# Minibinder design against an Imm53 family immunity protein

The target is an Imm53 family immunity protein from Paenibacillus, or possibly one domain of it.

Target sequence: MKIDTVDNPGWSVEIDLTDTYLEDVPFESIEEERNEEDWFYCVVRDGVFHFAGGVTNLEEILDSFKTWASSLERS

Starting binder sequence: SNSAPPTITLTISKDDEGYYRIKQEAKVGGFTVTLIFRSTEEIKEFFKAILDGDDDDSEEAKIIKIMMKQAIKGFDLAIEILEILEKLKK

All structures and binding outcomes here are computed predictions, and none is measured in an assay.

## 1. K73H, I81W, K89N

In the K73H, I81W, K89N variant, predicted recognition of the target is far poorer than in the incumbent, the starting design. Originally, binder K73 meets target E59, K89 meets target T20, and helical I81 nestles among target M1, L62, F65 and K66. The variant cannot be placed reliably, so its contacts are unknown. Tryptophan may be too bulky for that hollow.

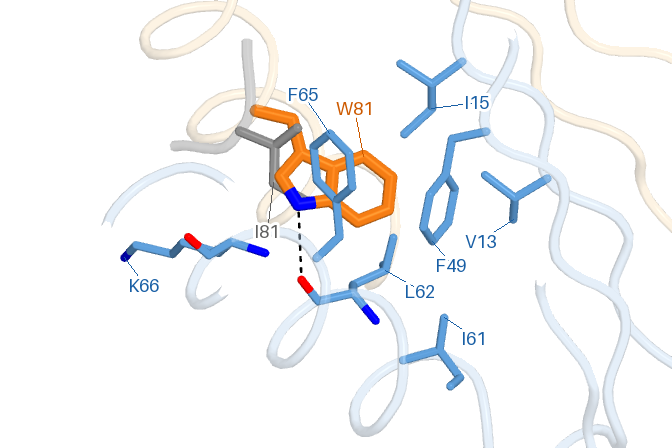
Close-up of I81W near target L62, F65 and K66, with the old side chain gray, the new one orange and target residues blue. In every panel, a dashed line is a polar contact in that particular model; the text follows the consensus of the predictions, so the two can differ.

## 2. A4N, Q70Y, L88W

With mutations A4N, Q70Y and L88W, predicted binding is weakened relative to the incumbent. Binder Q70 hydrogen-bonds to the backbone of target L58 and E59; tyrosine gives up these bonds and rests against target V55 and T56. Binder W88 adds target L72 to its neighbors, while N4 releases target D7. The lost hydrogen bonds may contribute.

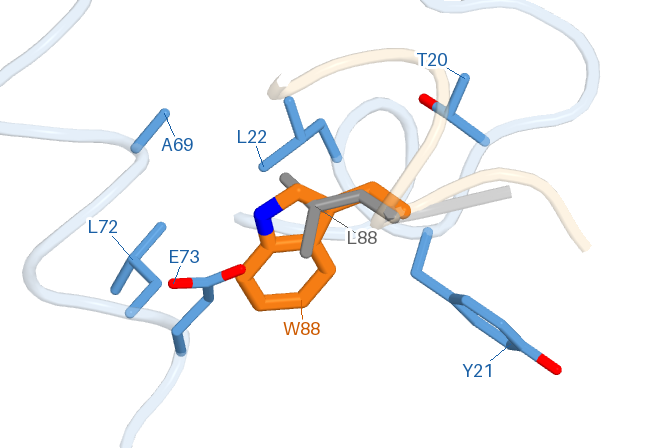
L88W with target Y21, L22, L72 and E73.

## 3. I8M, M67F, L77W

For I8M, M67F and L77W, the model expects binding to fall. Binder M8 retains its strand pairing with target T5, F67 trades target V55 for P9, and W77 adds a hydrogen bond to target E59. However, binder Q70, K73 and I81 each lose a contact, suggesting that the larger rings disturb the helix's fit.

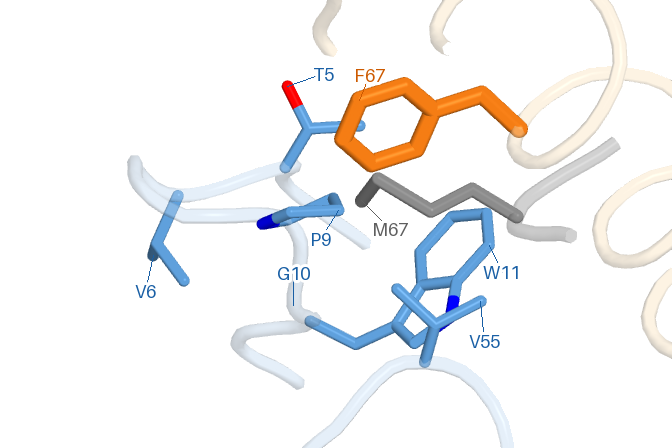
M67F with target T5, P9, G10, W11 and V55.

## 4. T7S, T9N, F31R

In the T7S, T9N, F31R variant, predicted recognition roughly equals the incumbent's, and the starting design stays. On the binder's first strand, N9 preserves threonine's hydrogen bond to target D4. Binder position 7 only grazes target T5 and position 31 makes no lasting contact, so little changes at the interface.

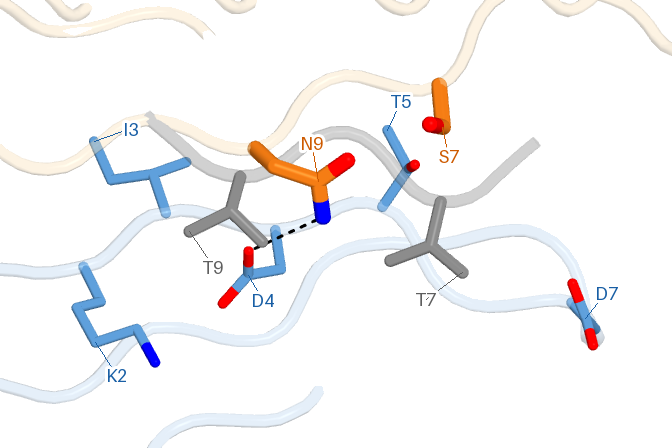
T9N and T7S with target K2, D4 and T5.

## 5. L10F, M67F, L85Y

The mutations L10F, M67F and L85Y leave predicted binding essentially unchanged. Binder F10 keeps its backbone bond to target I3 and reaches target W11, while F67 adds target P9 and this time retains V55. Binder Y85 replaces a marginally engaged leucine, touching target I15 and T20 and hydrogen-bonding to the target D16 backbone. The extra contacts bring no evident benefit.

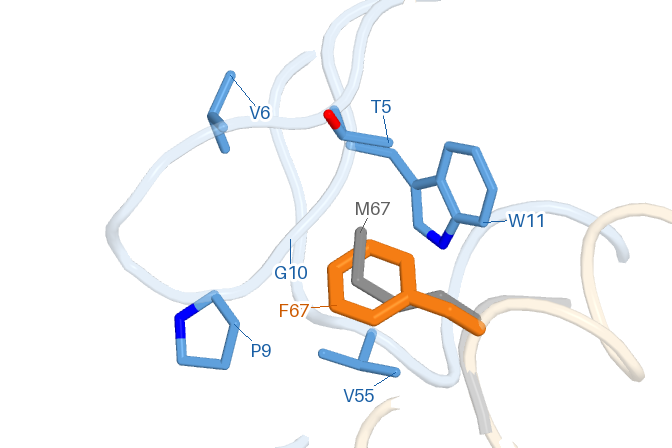
M67F beside target P9, G10, W11 and V55.

## 6. P6V, T9H, L77T

For P6V, T9H and L77T, the model expects binding to hold. Binder L77 lies among target E59, L62, D63 and K66, a largely charged patch. Threonine lets go of target E59 but hydrogen-bonds to D63, plausibly an even exchange. Binder H9 still bonds to target D4, and V6 loses only a glancing contact with target T5.

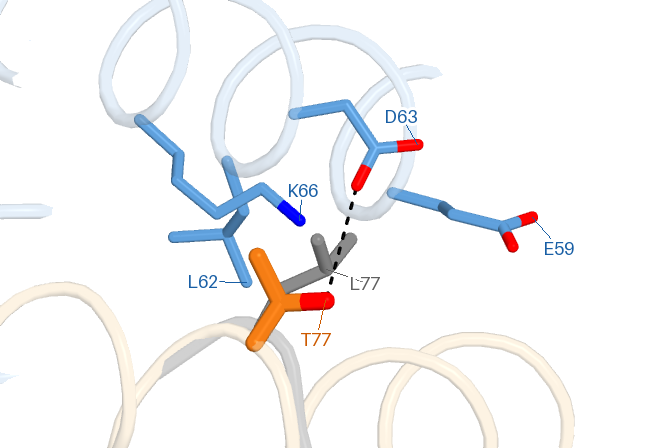
L77T with target E59, L62, D63 and K66.

## 7. T9H, M67Y, L77I

In the T9H, M67Y, L77I variant, predicted recognition is about level with the incumbent's. Binder Y67 keeps methionine's contacts, adds target P9 and hydrogen-bonds to the backbone of target V6 and G10. Binder I77 drops target E59, and H9 maintains the bond to target D4. Tyrosine looks well matched, but this combination earns no advantage and is not kept.

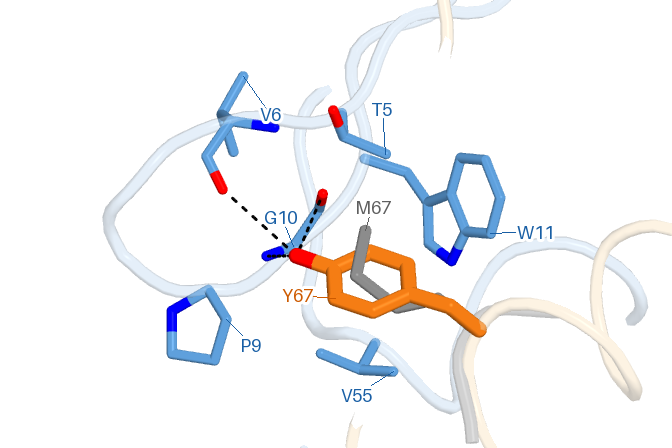
M67Y with target V6, P9, G10 and W11.

## 8. A4N, M67S, I81D

With A4N, M67S and I81D, predicted binding is about unchanged relative to the incumbent. Binder S67 retains only target W11, and N4 leaves target D7. Binder D81 loses target M1 and L62 but stays beside F65 and K66, hydrogen-bonding to the latter's backbone. The contacts do not explain why so much hydrophobic packing can go at so little cost.

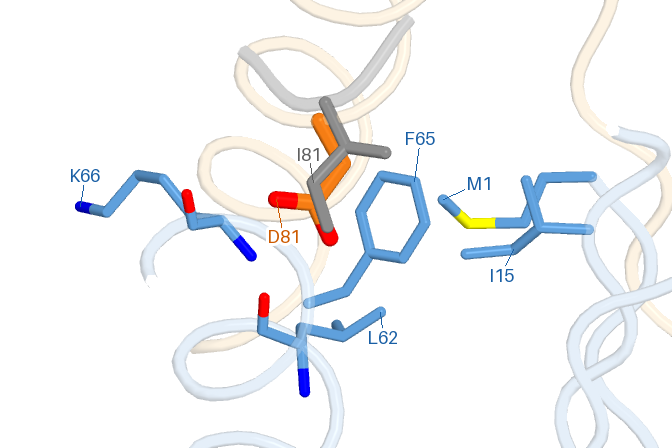
I81D with target M1, L62, F65 and K66.

## 9. A4P, Q70H, K87R

For A4P, Q70H and K87R, the model expects binding to rise, and this variant becomes the incumbent. Binder H70 exchanges glutamine's bonds to the target backbone for a hydrogen bond to target E59, and lies against target V55 and T56. A compact polar ring may suit this partly greasy, partly acidic site. Binder R87 maintains the salt bridge to target E73, while P4 leaves target D7. No mutation can be credited alone.

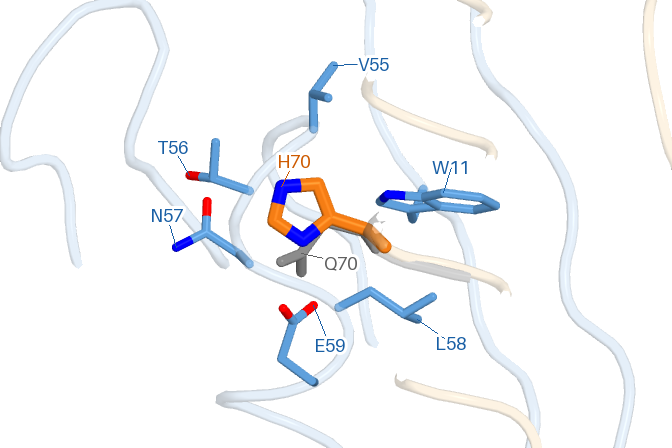
Q70H with target V55, T56, L58 and E59.

## 10. I12W, M67T, I81W

In the I12W, M67T, I81W variant, predicted recognition is far poorer than in the new incumbent. No trustworthy complex emerges. Binder I12 had paired with target M1, M67 had covered the patch around target W11, and I81 had filled the hollow by target F65. Both variants containing I81W lose their placement, which suggests crowding without proving it.

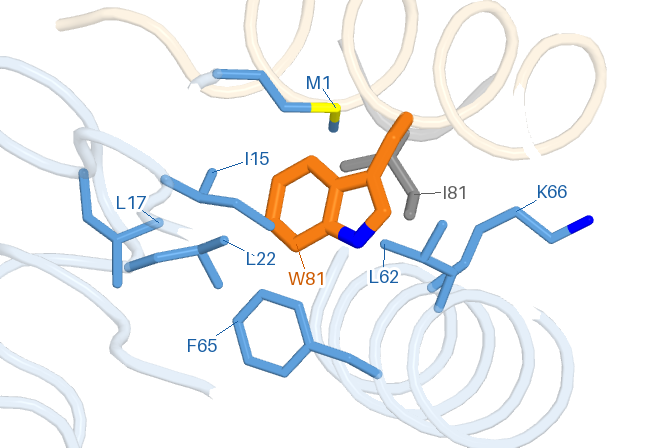
I81W with target M1, I15, L62 and F65.

## 11. I66L, A71M, R87K

The mutations I66L, A71M and R87K weaken predicted binding relative to the incumbent. Binder L66 still touches target V55, and K87 still forms the salt bridge to target E73, although binder I84 loses touch with that glutamate. Binder M71 presses against target W11, which alanine only brushed. The contacts offer no clear cause for the decline.

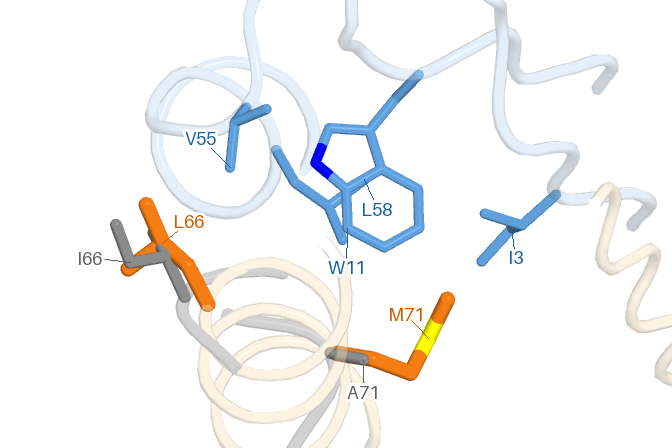
A71M and I66L with target W11, V55 and L58.

## 12. A71N, L77N, K90M

For A71N, L77N and K90M, the model expects binding to fall. Binder N71 hydrogen-bonds to the backbone of target V55, L58 and E59, but neighboring H70 loses its bond to target E59, perhaps displaced. Binder N77 bonds to target K66 while losing E59 and D63. At the binder's tail, uncharged M90 forfeits the salt bridges to target E23 and D24.

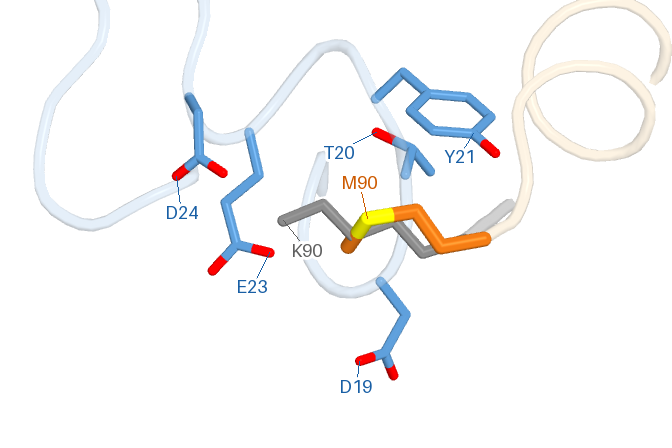
K90M with target D19, Y21, E23 and D24.

## 13. L10W, I63P, K90P

In the L10W, I63P, K90P variant, predicted recognition roughly matches that of the incumbent, which stays. Binder W10 keeps its strand pairing and spreads over target I3, T5 and W11, while P63 still touches target P9. Binder P90 retains only target Y21, losing the salt bridges and the backbone bond to target D19. Either these tail interactions are dispensable or the tryptophan compensates.

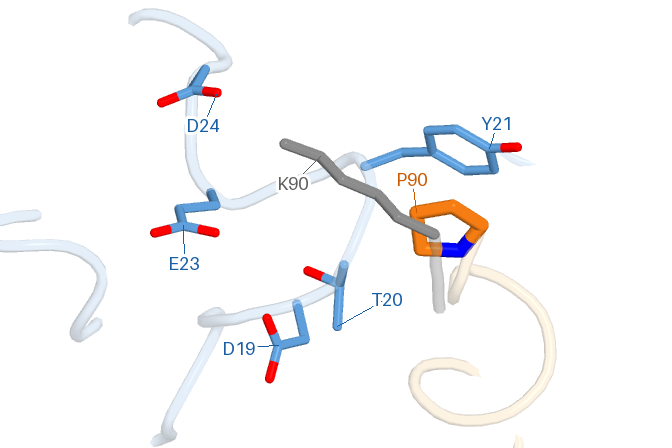
K90P with target D19, Y21, E23 and D24.

## 14. I8Q, H70D, A71V

With I8Q, H70D and A71V, predicted binding is greatly weakened relative to the incumbent. Binder D70 loses target V55, T56 and E59 and touches only L58; repulsion from target E59 is a plausible cause. Binder V71 adds bulk against target W11, while Q8 preserves the backbone pairing with target T5.

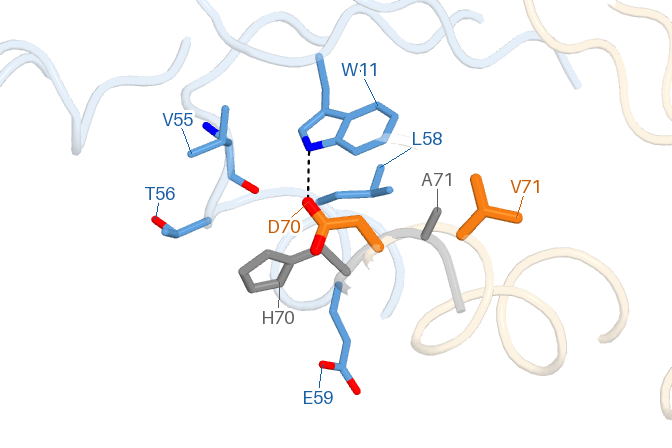
H70D and A71V with target W11, L58 and E59.

## 15. I66R, M67Y, L77T

For I66R, M67Y and L77T, the model expects binding to rise, and this variant takes over as incumbent. Binder Y67 again adds target P9 and bonds to the backbone of target V6 and G10, T77 bonds to target D63, and R66 keeps the contact with target V55. M67Y and L77T each appeared earlier in neutral variants, so the gain may depend on their pairing, on R66 or on the updated background.

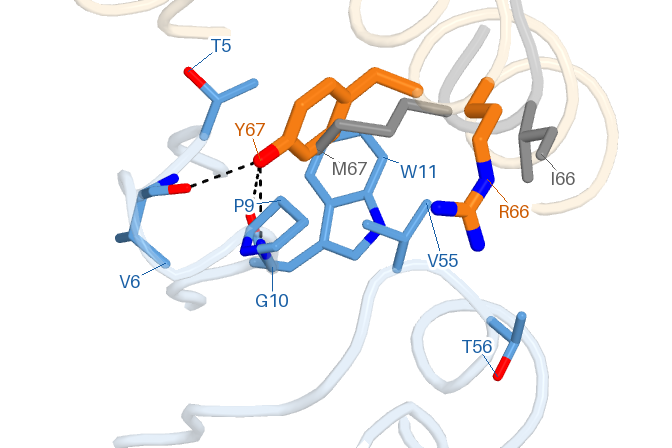
M67Y and I66R with target V6, G10, W11 and V55.

## 16. G74N, I81E, K90R

In the G74N, I81E, K90R variant, predicted recognition is far poorer than in the incumbent. Binder N74 pushes against target L58, E59 and L62, where glycine left space, and binder A71, K73 and T77 each lose a contact. Binder E81 loses target M1, and R90 loses the salt bridge to target D24. Since I81D and K90P appeared in neutral variants, crowding at position 74 is a reasonable suspect.

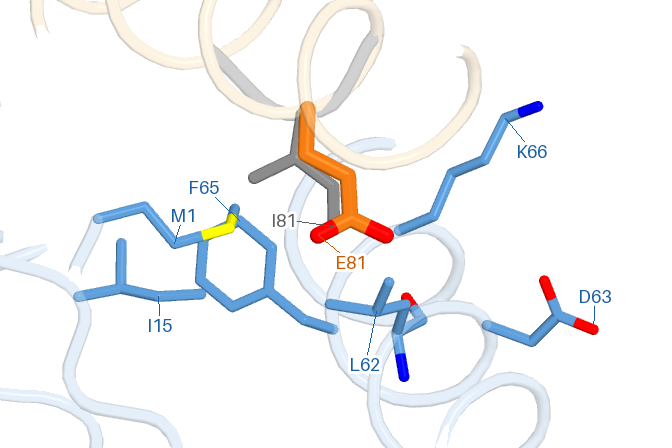
I81E with target M1, L62, F65 and K66.

## 17. R66N, L85F, L88H

The mutations R66N, L85F and L88H weaken predicted binding relative to the incumbent. Binder N66 scarcely reaches target V55, while F85 settles among target I15, T20, Y21, L22 and F65. Binder H88 gains a hydrogen bond to target E73 but loses target L22 and the backbone bond to Y21. Binder K89 and K90 also lose contacts, suggesting a shifted tail.

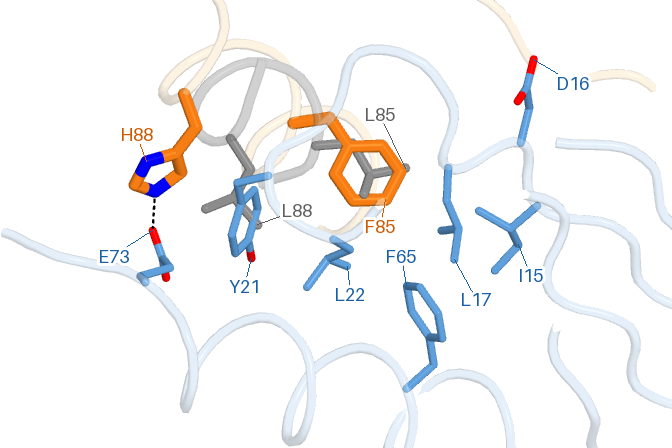
L85F and L88H with target I15, Y21, L22 and E73.

## 18. R66K, Y67L, H70Q

For R66K, Y67L and H70Q, the model expects binding to fall. The binder's new K66 gains a salt bridge to target E37. However, binder L67 lacks the hydroxyl that bonded to target V6 and G10, and Q70 reverts to bonding with the target L58 and E59 backbone. This is consistent with tyrosine, histidine or both contributing to the earlier gains.

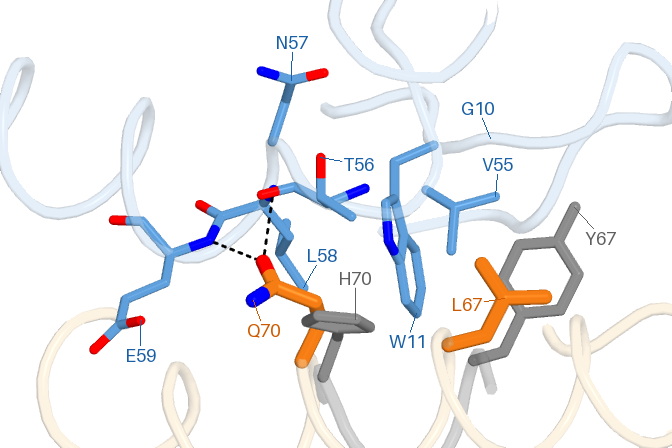
Y67L and H70Q with target G10, W11, L58 and E59.

## 19. I63M, F75L, I84V

In the I63M, F75L, I84V variant, predicted recognition is about equal to that of the incumbent, which is retained. Binder M63 reaches target P9 and V55, where isoleucine had drifted out of contact. Binder V84 keeps target A69 and E73, and position 75 remains off the interface. These hydrophobic swaps appear tolerated.

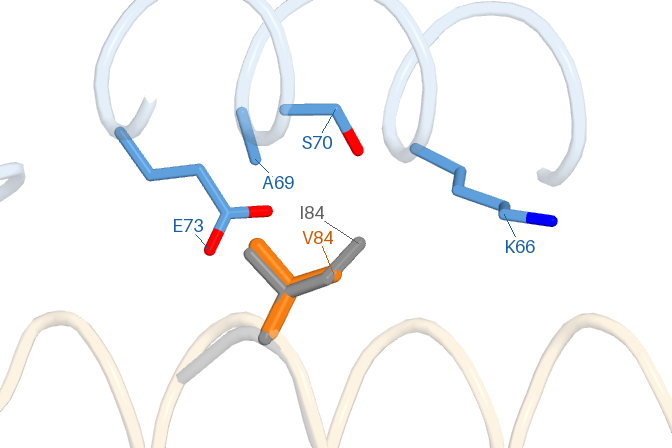
I84V with target K66, A69, S70 and E73.

## What the target wants

The best design is variant 15, which carries A4P, I66R, M67Y, Q70H, L77T and K87R. Its interface is confidently modelled, and its predicted binding is far better than that of the starting design.

Final binder sequence: SNSPPPTITLTISKDDEGYYRIKQEAKVGGFTVTLIFRSTEEIKEFFKAILDGDDDDSEEAKIIKRYMKHAIKGFDTAIEILEILERLKK

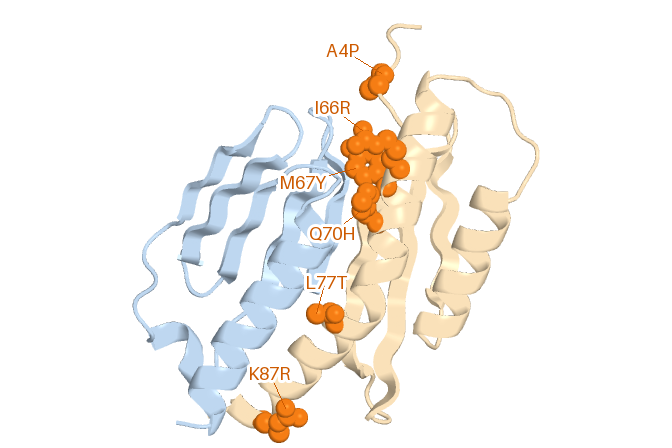
The whole final complex, with the target pale blue, the binder pale orange and side chains that differ from the start as orange spheres.

The predictions favor a binder strand whose positions 8, 10 and 12 pair with target T5, I3 and M1, with a hydrogen-bonding side chain at 9 for target D4. Along the binder helix, they favor arginine at 66 beside target V55, tyrosine at 67 bonding to the target V6 and G10 backbone, histidine at 70 for target E59 and threonine at 77 for target D63. Farther along, binder I81 fills the hollow by target L62 and F65, E80 and R87 form salt bridges with target K66 and E73, and L88 anchors the tail at target Y21 and L22.

The predictions disfavor enlarging binder A71 or G74, an acid at 70, tryptophan at 77 or 81, glutamate at 81, and replacing L88. Every variant changes several residues, so these preferences remain inferences, and extra contacts alone often fail to improve predicted binding.